# Editing a minibinder against Aspergillus profilin

The target is profilin from Aspergillus: MSWQDYVDHQLLEQGLAHAAFIGEDLGVWASSKDYNLSREERQAMFDAFQDPNKLYESGLDLAGQHFDPIAADDRIVKVGKENNGAMLVRMKGFIIMGEYGALAPAQAQYFINKVVDHLTAGGY

The starting minibinder is: NNANRPVGGGLTEGRLIEAMEHAIRLFASEAASLIQVKYILRKIRKAERFGGMSPELQRAIRRFKRLAKPYLARLAARRAAQ

Predicted structure:
Amino acid sequence: MSWQDYVDHQLLEQGLAHAAFIGEDLGVWASSKDYNLSREERQAMFDAFQDPNKLYESGLDLAGQHFDPIAADDRIVKVGKENNGAMLVRMKGFIIMGEYGALAPAQAQYFINKVVDHLTAGGY
Amino acid sequence: NNANRPVGGGLTEGRLIEAMEHAIRLFASEAASLIQVKYILRKIRKAERFGGMSPELQRAIRRFKRLAKPYLARLAARRAAQ
Repeated sequence: MSWQDYVDHQLLEQGLAHAAFIGEDLGVWASSKDYNLSREERQAMFDAFQDPNKLYESGLDLAGQHFDPIAADDRIVKVGKENNGAMLVRMKGFIIMGEYGALAPAQAQYFINKVVDHLTAGGY
Repeated sequence: NNANRPVGGGLTEGRLIEAMEHAIRLFASEAASLIQVKYILRKIRKAERFGGMSPELQRAIRRFKRLAKPYLARLAARRAAQ
């Protein structure tokens, strides 16, 4: 299963509005169509894991939308705005993220966690 | 039960509860930062001004305030000792 297969079939087909896999070099390994995460936005994702205070001070911008902090630790970042939200998960060498859209946060997070669990079992 | 009900400050009841519960889980390992706890307290104050809080949210706020007070004291004591 390719990185793009995870995005397309395990996340978007399940109802998430957007998803992406971002390498530590800020390369986009996979992304939903027309989901434009700027280099600055991708850097801020990694910065939030390294120093969660930055997240709580500034929130997070994703594809030009501003999201407010909900939760952060060294593995998980959750952010929200009215009728939308996102979860980021820190893996070895990359971040998995999903923007929920209209999908209920618990459902979106469940599907992201299933991808994380599958990748972790595969050695990631 | 209105997990999707707005409470001001860009959050819903469910999200504010999630923020509080996540931070509480970090208290034992001292992994919740001062900025994180202060952020949550600001959102709580906005929710209190917005009004219409469910009993569930009110209980979560009381629990968070009760646990956060000694936690903040521990953080302050640790920083003073550095």

Every structure and every effect on binding here is a computational prediction, not a measurement.

## L11G and Q36E

This mutant, L11G with Q36E, is predicted to be very harmful. Binder Leu11 only grazes profilin's Pro69 and Ile70, and glycine there makes no lasting contact. Binder Glu36 still rests against target Tyr56 but loses the hydrogen bond that glutamine makes. The binder also shifts, bringing its Arg25 near the like charge of profilin's Lys78. The starting design remains the baseline.

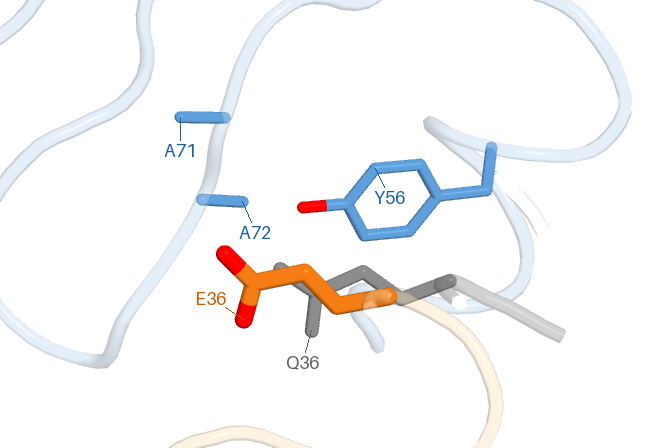
Q36E beside target Tyr56, with the old side chain gray, the new one orange and target residues blue. Each close-up shows one of several predicted models, with close polar atoms joined by dashes; the text follows the consensus of the predictions, so the two can differ.

## A19V, S33L and Q36F

Together, A19V, S33L and Q36F are far inferior by the score. In the baseline, binder Ala19 sits against target Ile70, while binder Ser33 and Gln36 hydrogen-bond to profilin's Asn53 and Tyr56. The replacements are bulkier and cannot form those side-chain bonds, but the mutant's placement is too uncertain to show what happens.

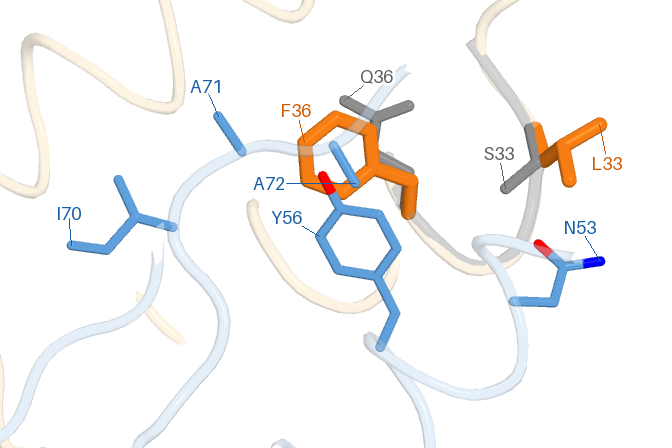
Q36F and S33L, overlaid on the baseline pose, near target Asn53 and Tyr56.

## E18Y and Q36Y

The pair E18Y and Q36Y is predicted to be strongly harmful. Glu18, on the binder's first helix, forms a salt bridge with target Lys78, which neutral tyrosine cannot replace. That loss or the bulk of two rings could be responsible; no reliable pose emerges to settle it.

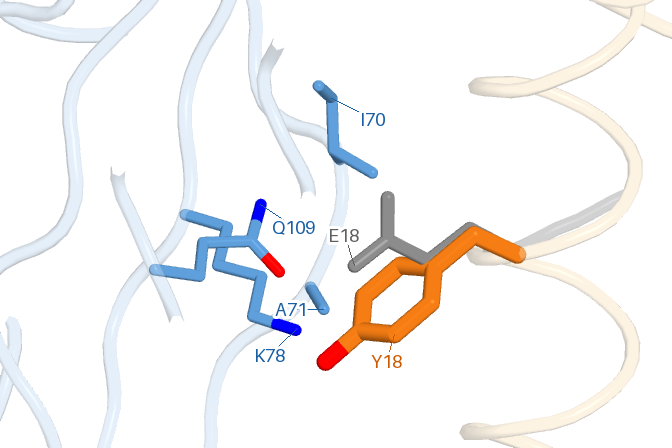
E18Y, overlaid on the baseline pose, near target Ile70 and Lys78.

## E18D, A19G and Q36F

By the score, the mutant with E18D, A19G and Q36F is much inferior. Shortened binder residues 18 and 19 hardly reach target Ile70, and aspartate loses the salt bridge despite keeping the charge, so reach seems to matter. Binder Phe36 meets profilin's Tyr56, Ile70 and Ala71, but binder His22 lets go of target Ala72 and Asp73.

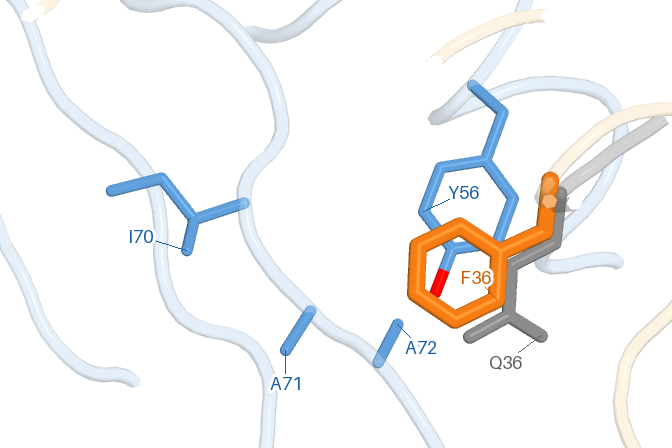
Q36F among target Tyr56, Ile70, Ala71 and Ala72.

## E18L, H22D and Y39W

Combining E18L, H22D and Y39W is predicted to be very harmful. The binder gives up the charge that pairs with target Lys78 and puts an acid where its His22 bonds to target Asp73, inviting repulsion. It also enlarges its Tyr39, which lies against profilin's Tyr56 and Pro69. Without a dependable pose, these explanations stay tentative.

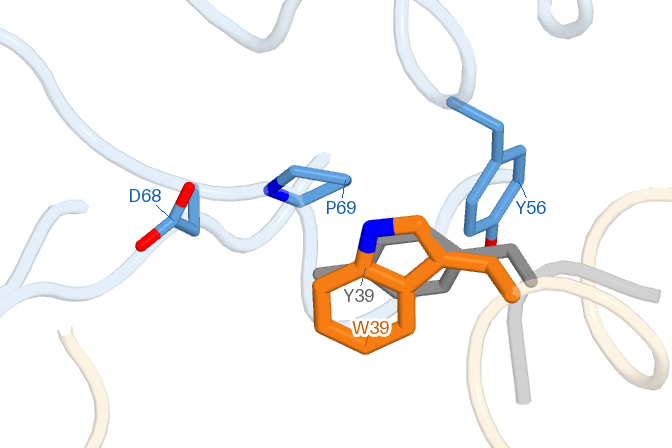
Y39W near target Tyr56, Asp68 and Pro69.

## H22W and Y39W

With H22W and Y39W, the mutant is far inferior by the score. Both original binder rings combine packing with a hydrogen bond: His22 to target Asp73, and Tyr39 to the backbone of target Pro69. Tryptophan may be too large at either site, though the mutant cannot be placed with confidence.

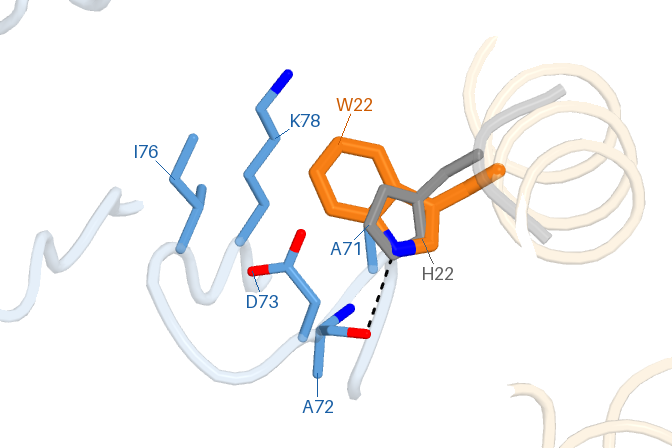
H22W near target Ala71, Ala72 and Asp73.

## L11F, R15V and A19R

The edits L11F, R15V and A19R are predicted to be highly harmful as a set. Valine cannot reproduce binder Arg15's hydrogen bonds to the backbone of target Lys81 and Asn84. Arginine at binder position 19 puts a long, charged chain where a methyl group meets profilin's hydrophobic Ile70. The complex is too uncertain to confirm either explanation.

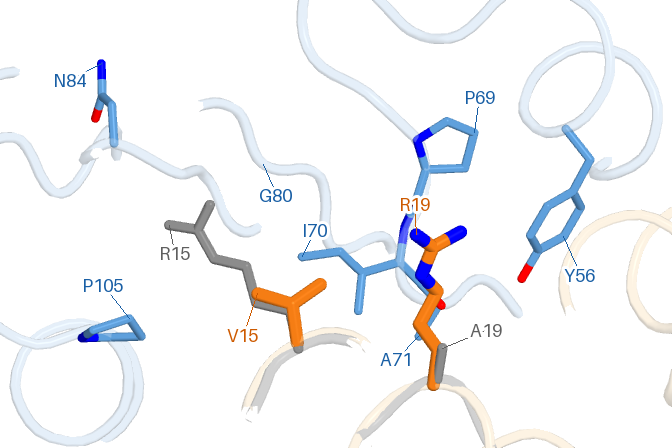
R15V and A19R, overlaid on the baseline pose, near target Ile70 and Asn84.

## R15D, I35A and Q58K

The combination of R15D, I35A and Q58K is predicted to be very helpful, and all three enter the baseline. Binder Asp15 keeps touching target Ile70 but drops arginine's backbone bonds. Binder Ala35 retains target Asn53 and loses target Glu57, while Lys58, on the binder's third helix, makes no persistent contact.

The gains appear near the binder's N-terminus: its Pro6 meets profilin's Glu82, its Gly10 forms a backbone-to-backbone hydrogen bond with that same residue, and its Leu11 settles against target Asp68. Binder His22, meanwhile, loses its bond to target Asp73. Removing the long arginine may let the loop move in, but no single edit can be credited.

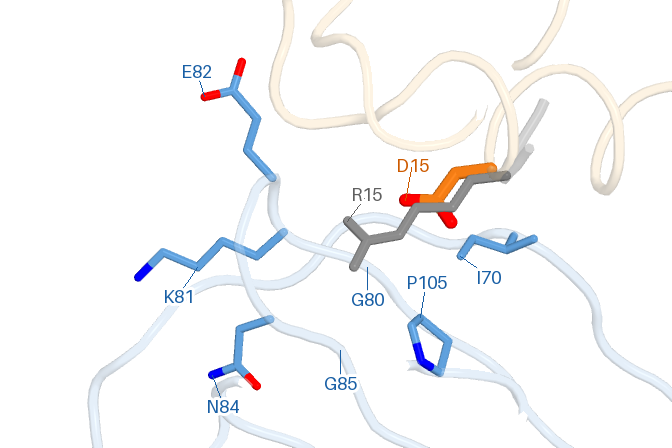
R15D near target Ile70, Lys81, Glu82 and Asn84.

## G10N, D15W and H22L

Making G10N, D15W and H22L is predicted to be harmless, about level with the baseline, which stays. Binder Trp15 spreads from target Ile70 to a patch including target Tyr100 and Pro105. Binder Asn10 preserves the backbone bond to target Glu82. However, binder Leu22 loses histidine's hydrogen bond, now to the backbone of target Ala72, and binder Glu18 loses its salt bridge. Gains and losses may cancel.

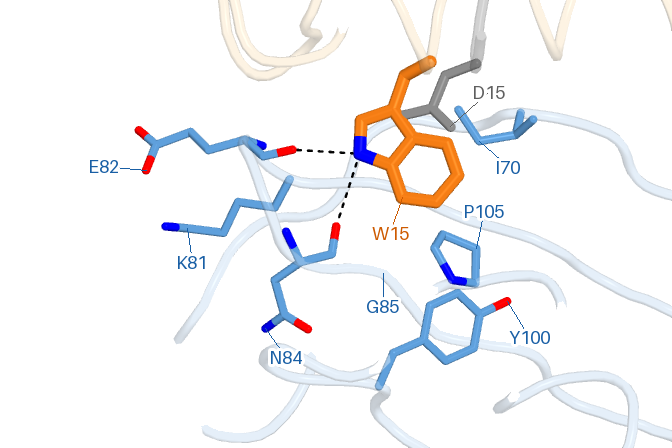
D15W among target Ile70, Asn84, Tyr100 and Pro105.

## H22L and K43N

Pairing H22L with K43N gives a mutant far inferior by the score. Leucine still touches target Ala71, without histidine's hydrogen bond. Lys43, on the binder's second helix, forms a salt bridge with target Asp68, whereas asparagine makes no regular contact. Since the previous mutant tolerates H22L, the lost bridge is the likelier cause, although the other edits there could have masked a cost.

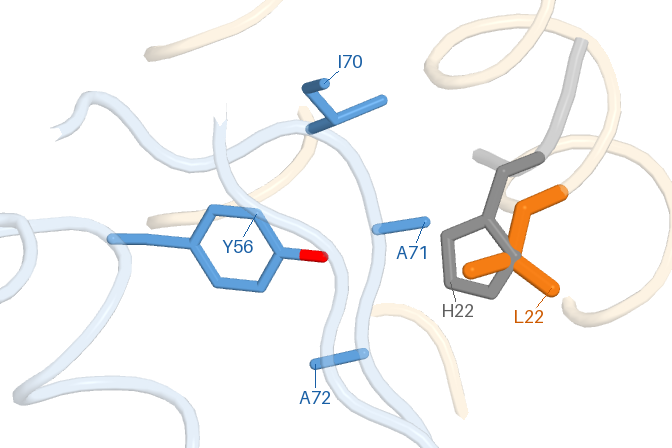
H22L beside target Ala71 and Ala72.

## A35I and Q36M

A35I with Q36M is superior by the score and becomes the baseline. Restored to the binder's second helix, Ile35 reaches profilin's Asn53, Tyr56 and Glu57, where alanine reaches only the first. Binder Met36 stays against target Tyr56 without glutamine's hydrogen bond. Fuller nonpolar packing around that ring plausibly explains the gain.

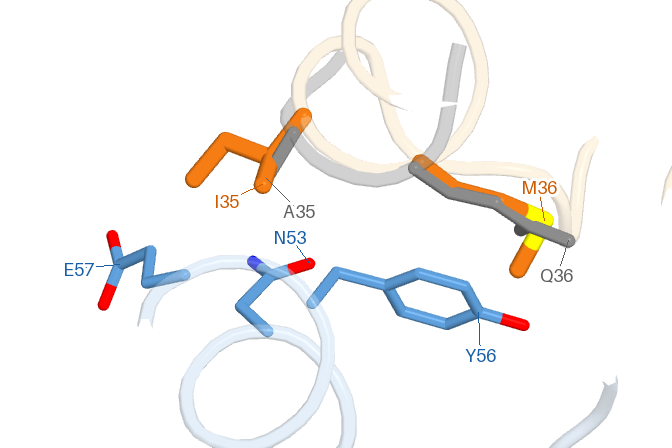
A35I and Q36M beside target Asn53, Tyr56 and Glu57.

## S33W and M36F

Introducing S33W and M36F is predicted to be very harmful. Binder Trp33 trades serine's hydrogen bond to target Asn53 for contact with profilin's Pro52, Tyr56, Ala72 and Asp73. Binder Phe36 adds contact with target Ile70 and Ala71. Touching more of the target is not enough, perhaps because the rings crowd the site or the lost bond matters.

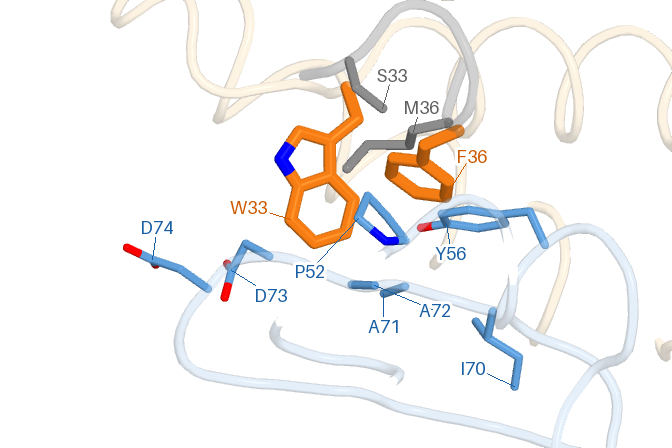
S33W and M36F near target Pro52, Tyr56 and Ala71, with the old binder overlaid on the new pose.

## L11S and Y39V

The mutant carrying L11S and Y39V is inferior by the score. Binder Ser11 gives up leucine's packing against target Asp68 and Gly80. Binder Val39 keeps target Tyr56 but loses both packing and a hydrogen bond at target Pro69. The pose slides, and binder Gly10 switches its backbone bond from target Glu82 to Asn83, suggesting that the larger side chains help hold the alignment.

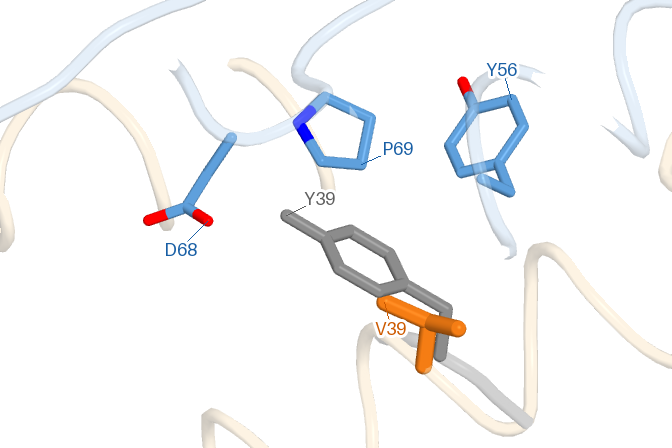
Y39V near target Tyr56, Asp68 and Pro69.

## G10R, D15L and K43E

Taken together, G10R, D15L and K43E are predicted to be strongly harmful. Binder Leu15 gains contact with target Gly80 and Lys81, but binder Arg10 loses the backbone bond to target Glu82. Reversing the charge at binder position 43 removes the salt bridge to target Asp68 and may repel it. These losses probably outweigh the added packing.

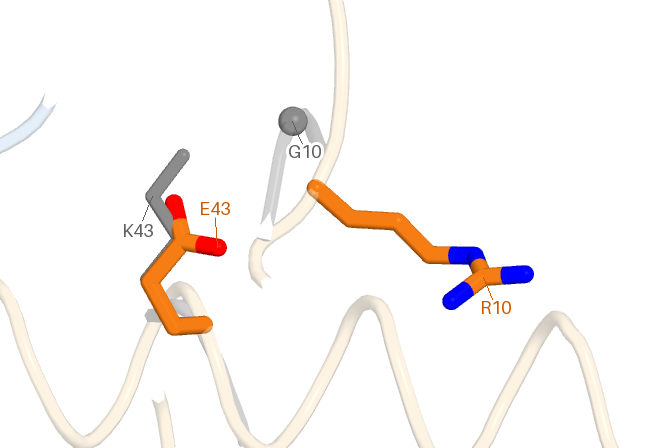
G10R and K43E, with the old binder overlaid on the new pose and no target residue close enough to draw.

## E30N, M36Q and V37I

The trio E30N, M36Q and V37I is predicted to be harmless but brings no clear gain, so the baseline holds. Binder positions 30 and 37 make no stable target contact before or after. Binder Gln36 regains its hydrogen bond to target Tyr56. Glutamine and methionine therefore look interchangeable, hinting that binder Ile35 drives the earlier gain.

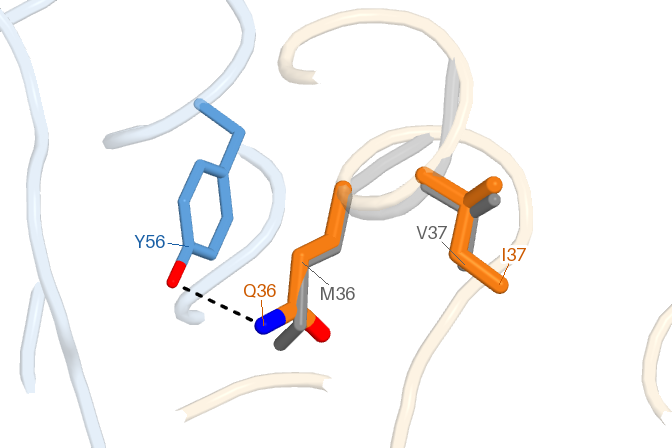
M36Q and V37I with target Tyr56.

## Y39F and K43E

By the score, Y39F with K43E is far inferior. Phenylalanine lacks the hydroxyl that can bond to the backbone of target Pro69, and glutamate cannot pair with target Asp68. The binder adopts a different pose, with its Phe39 against profilin's Gln107, Tyr110 and Phe111. Losing both polar anchors may free it to move, but their effects are not separated.

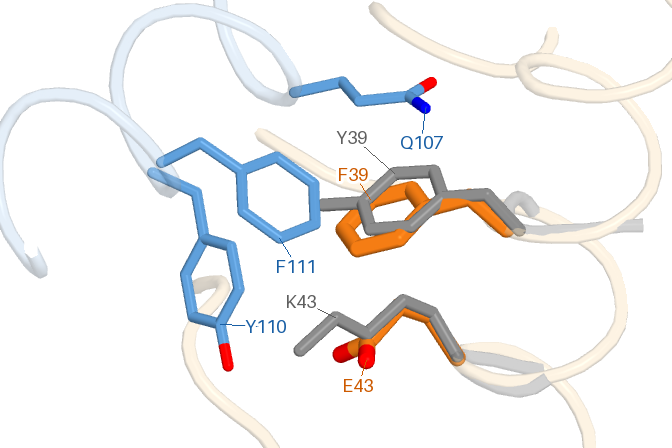
Y39F and K43E with target Gln107, Tyr110 and Phe111, the old binder overlaid on the new pose.

## What profilin wants from a binder

The best design overall is: NNANRPVGGGLTEGDLIEAMEHAIRLFASEAASLIMVKYILRKIRKAERFGGMSPELKRAIRRFKRLAKPYLARLAARRAAQ

It carries R15D, Q36M and Q58K, with binder position 35 back at isoleucine. It is far superior to the start by the score, and its interface is predicted with confidence.

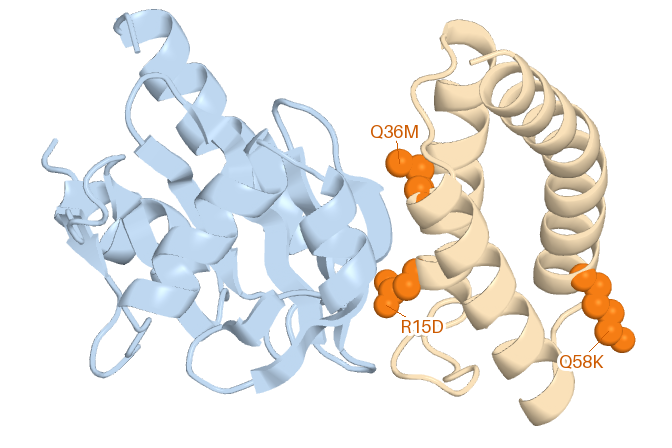
The final complex, with profilin pale blue, the binder pale orange and side chains that differ from the start as orange spheres.

The predictions favor a binder that covers profilin's strand residue Ile70 and helix residue Tyr56. The binder's first helix meets the isoleucine through Asp15, Glu18 and a small Ala19, although position 15 also accepts tryptophan in one combination. Its second helix surrounds the tyrosine with a branched Ile35, a flexible methionine or glutamine at 36, and Tyr39. In the binder's loop, Leu11 adds packing and residue 10 bonds backbone to backbone with target Glu82.

Around that core, the predictions favor a long acid at binder position 18 for target Lys78 and a positive charge at 43 for target Asp68. Binder His22 and Tyr39 hydrogen-bond to the target's backbone, and a small, polar Ser33 on the binder reaches target Asn53.

They disfavor removing or reversing those two charges, aromatic rings at binder positions 33 and 36, and replacing binder Leu11, Ala19 or Tyr39. Because every mutant combines edits, these are patterns across designs, with no edit's effect established alone.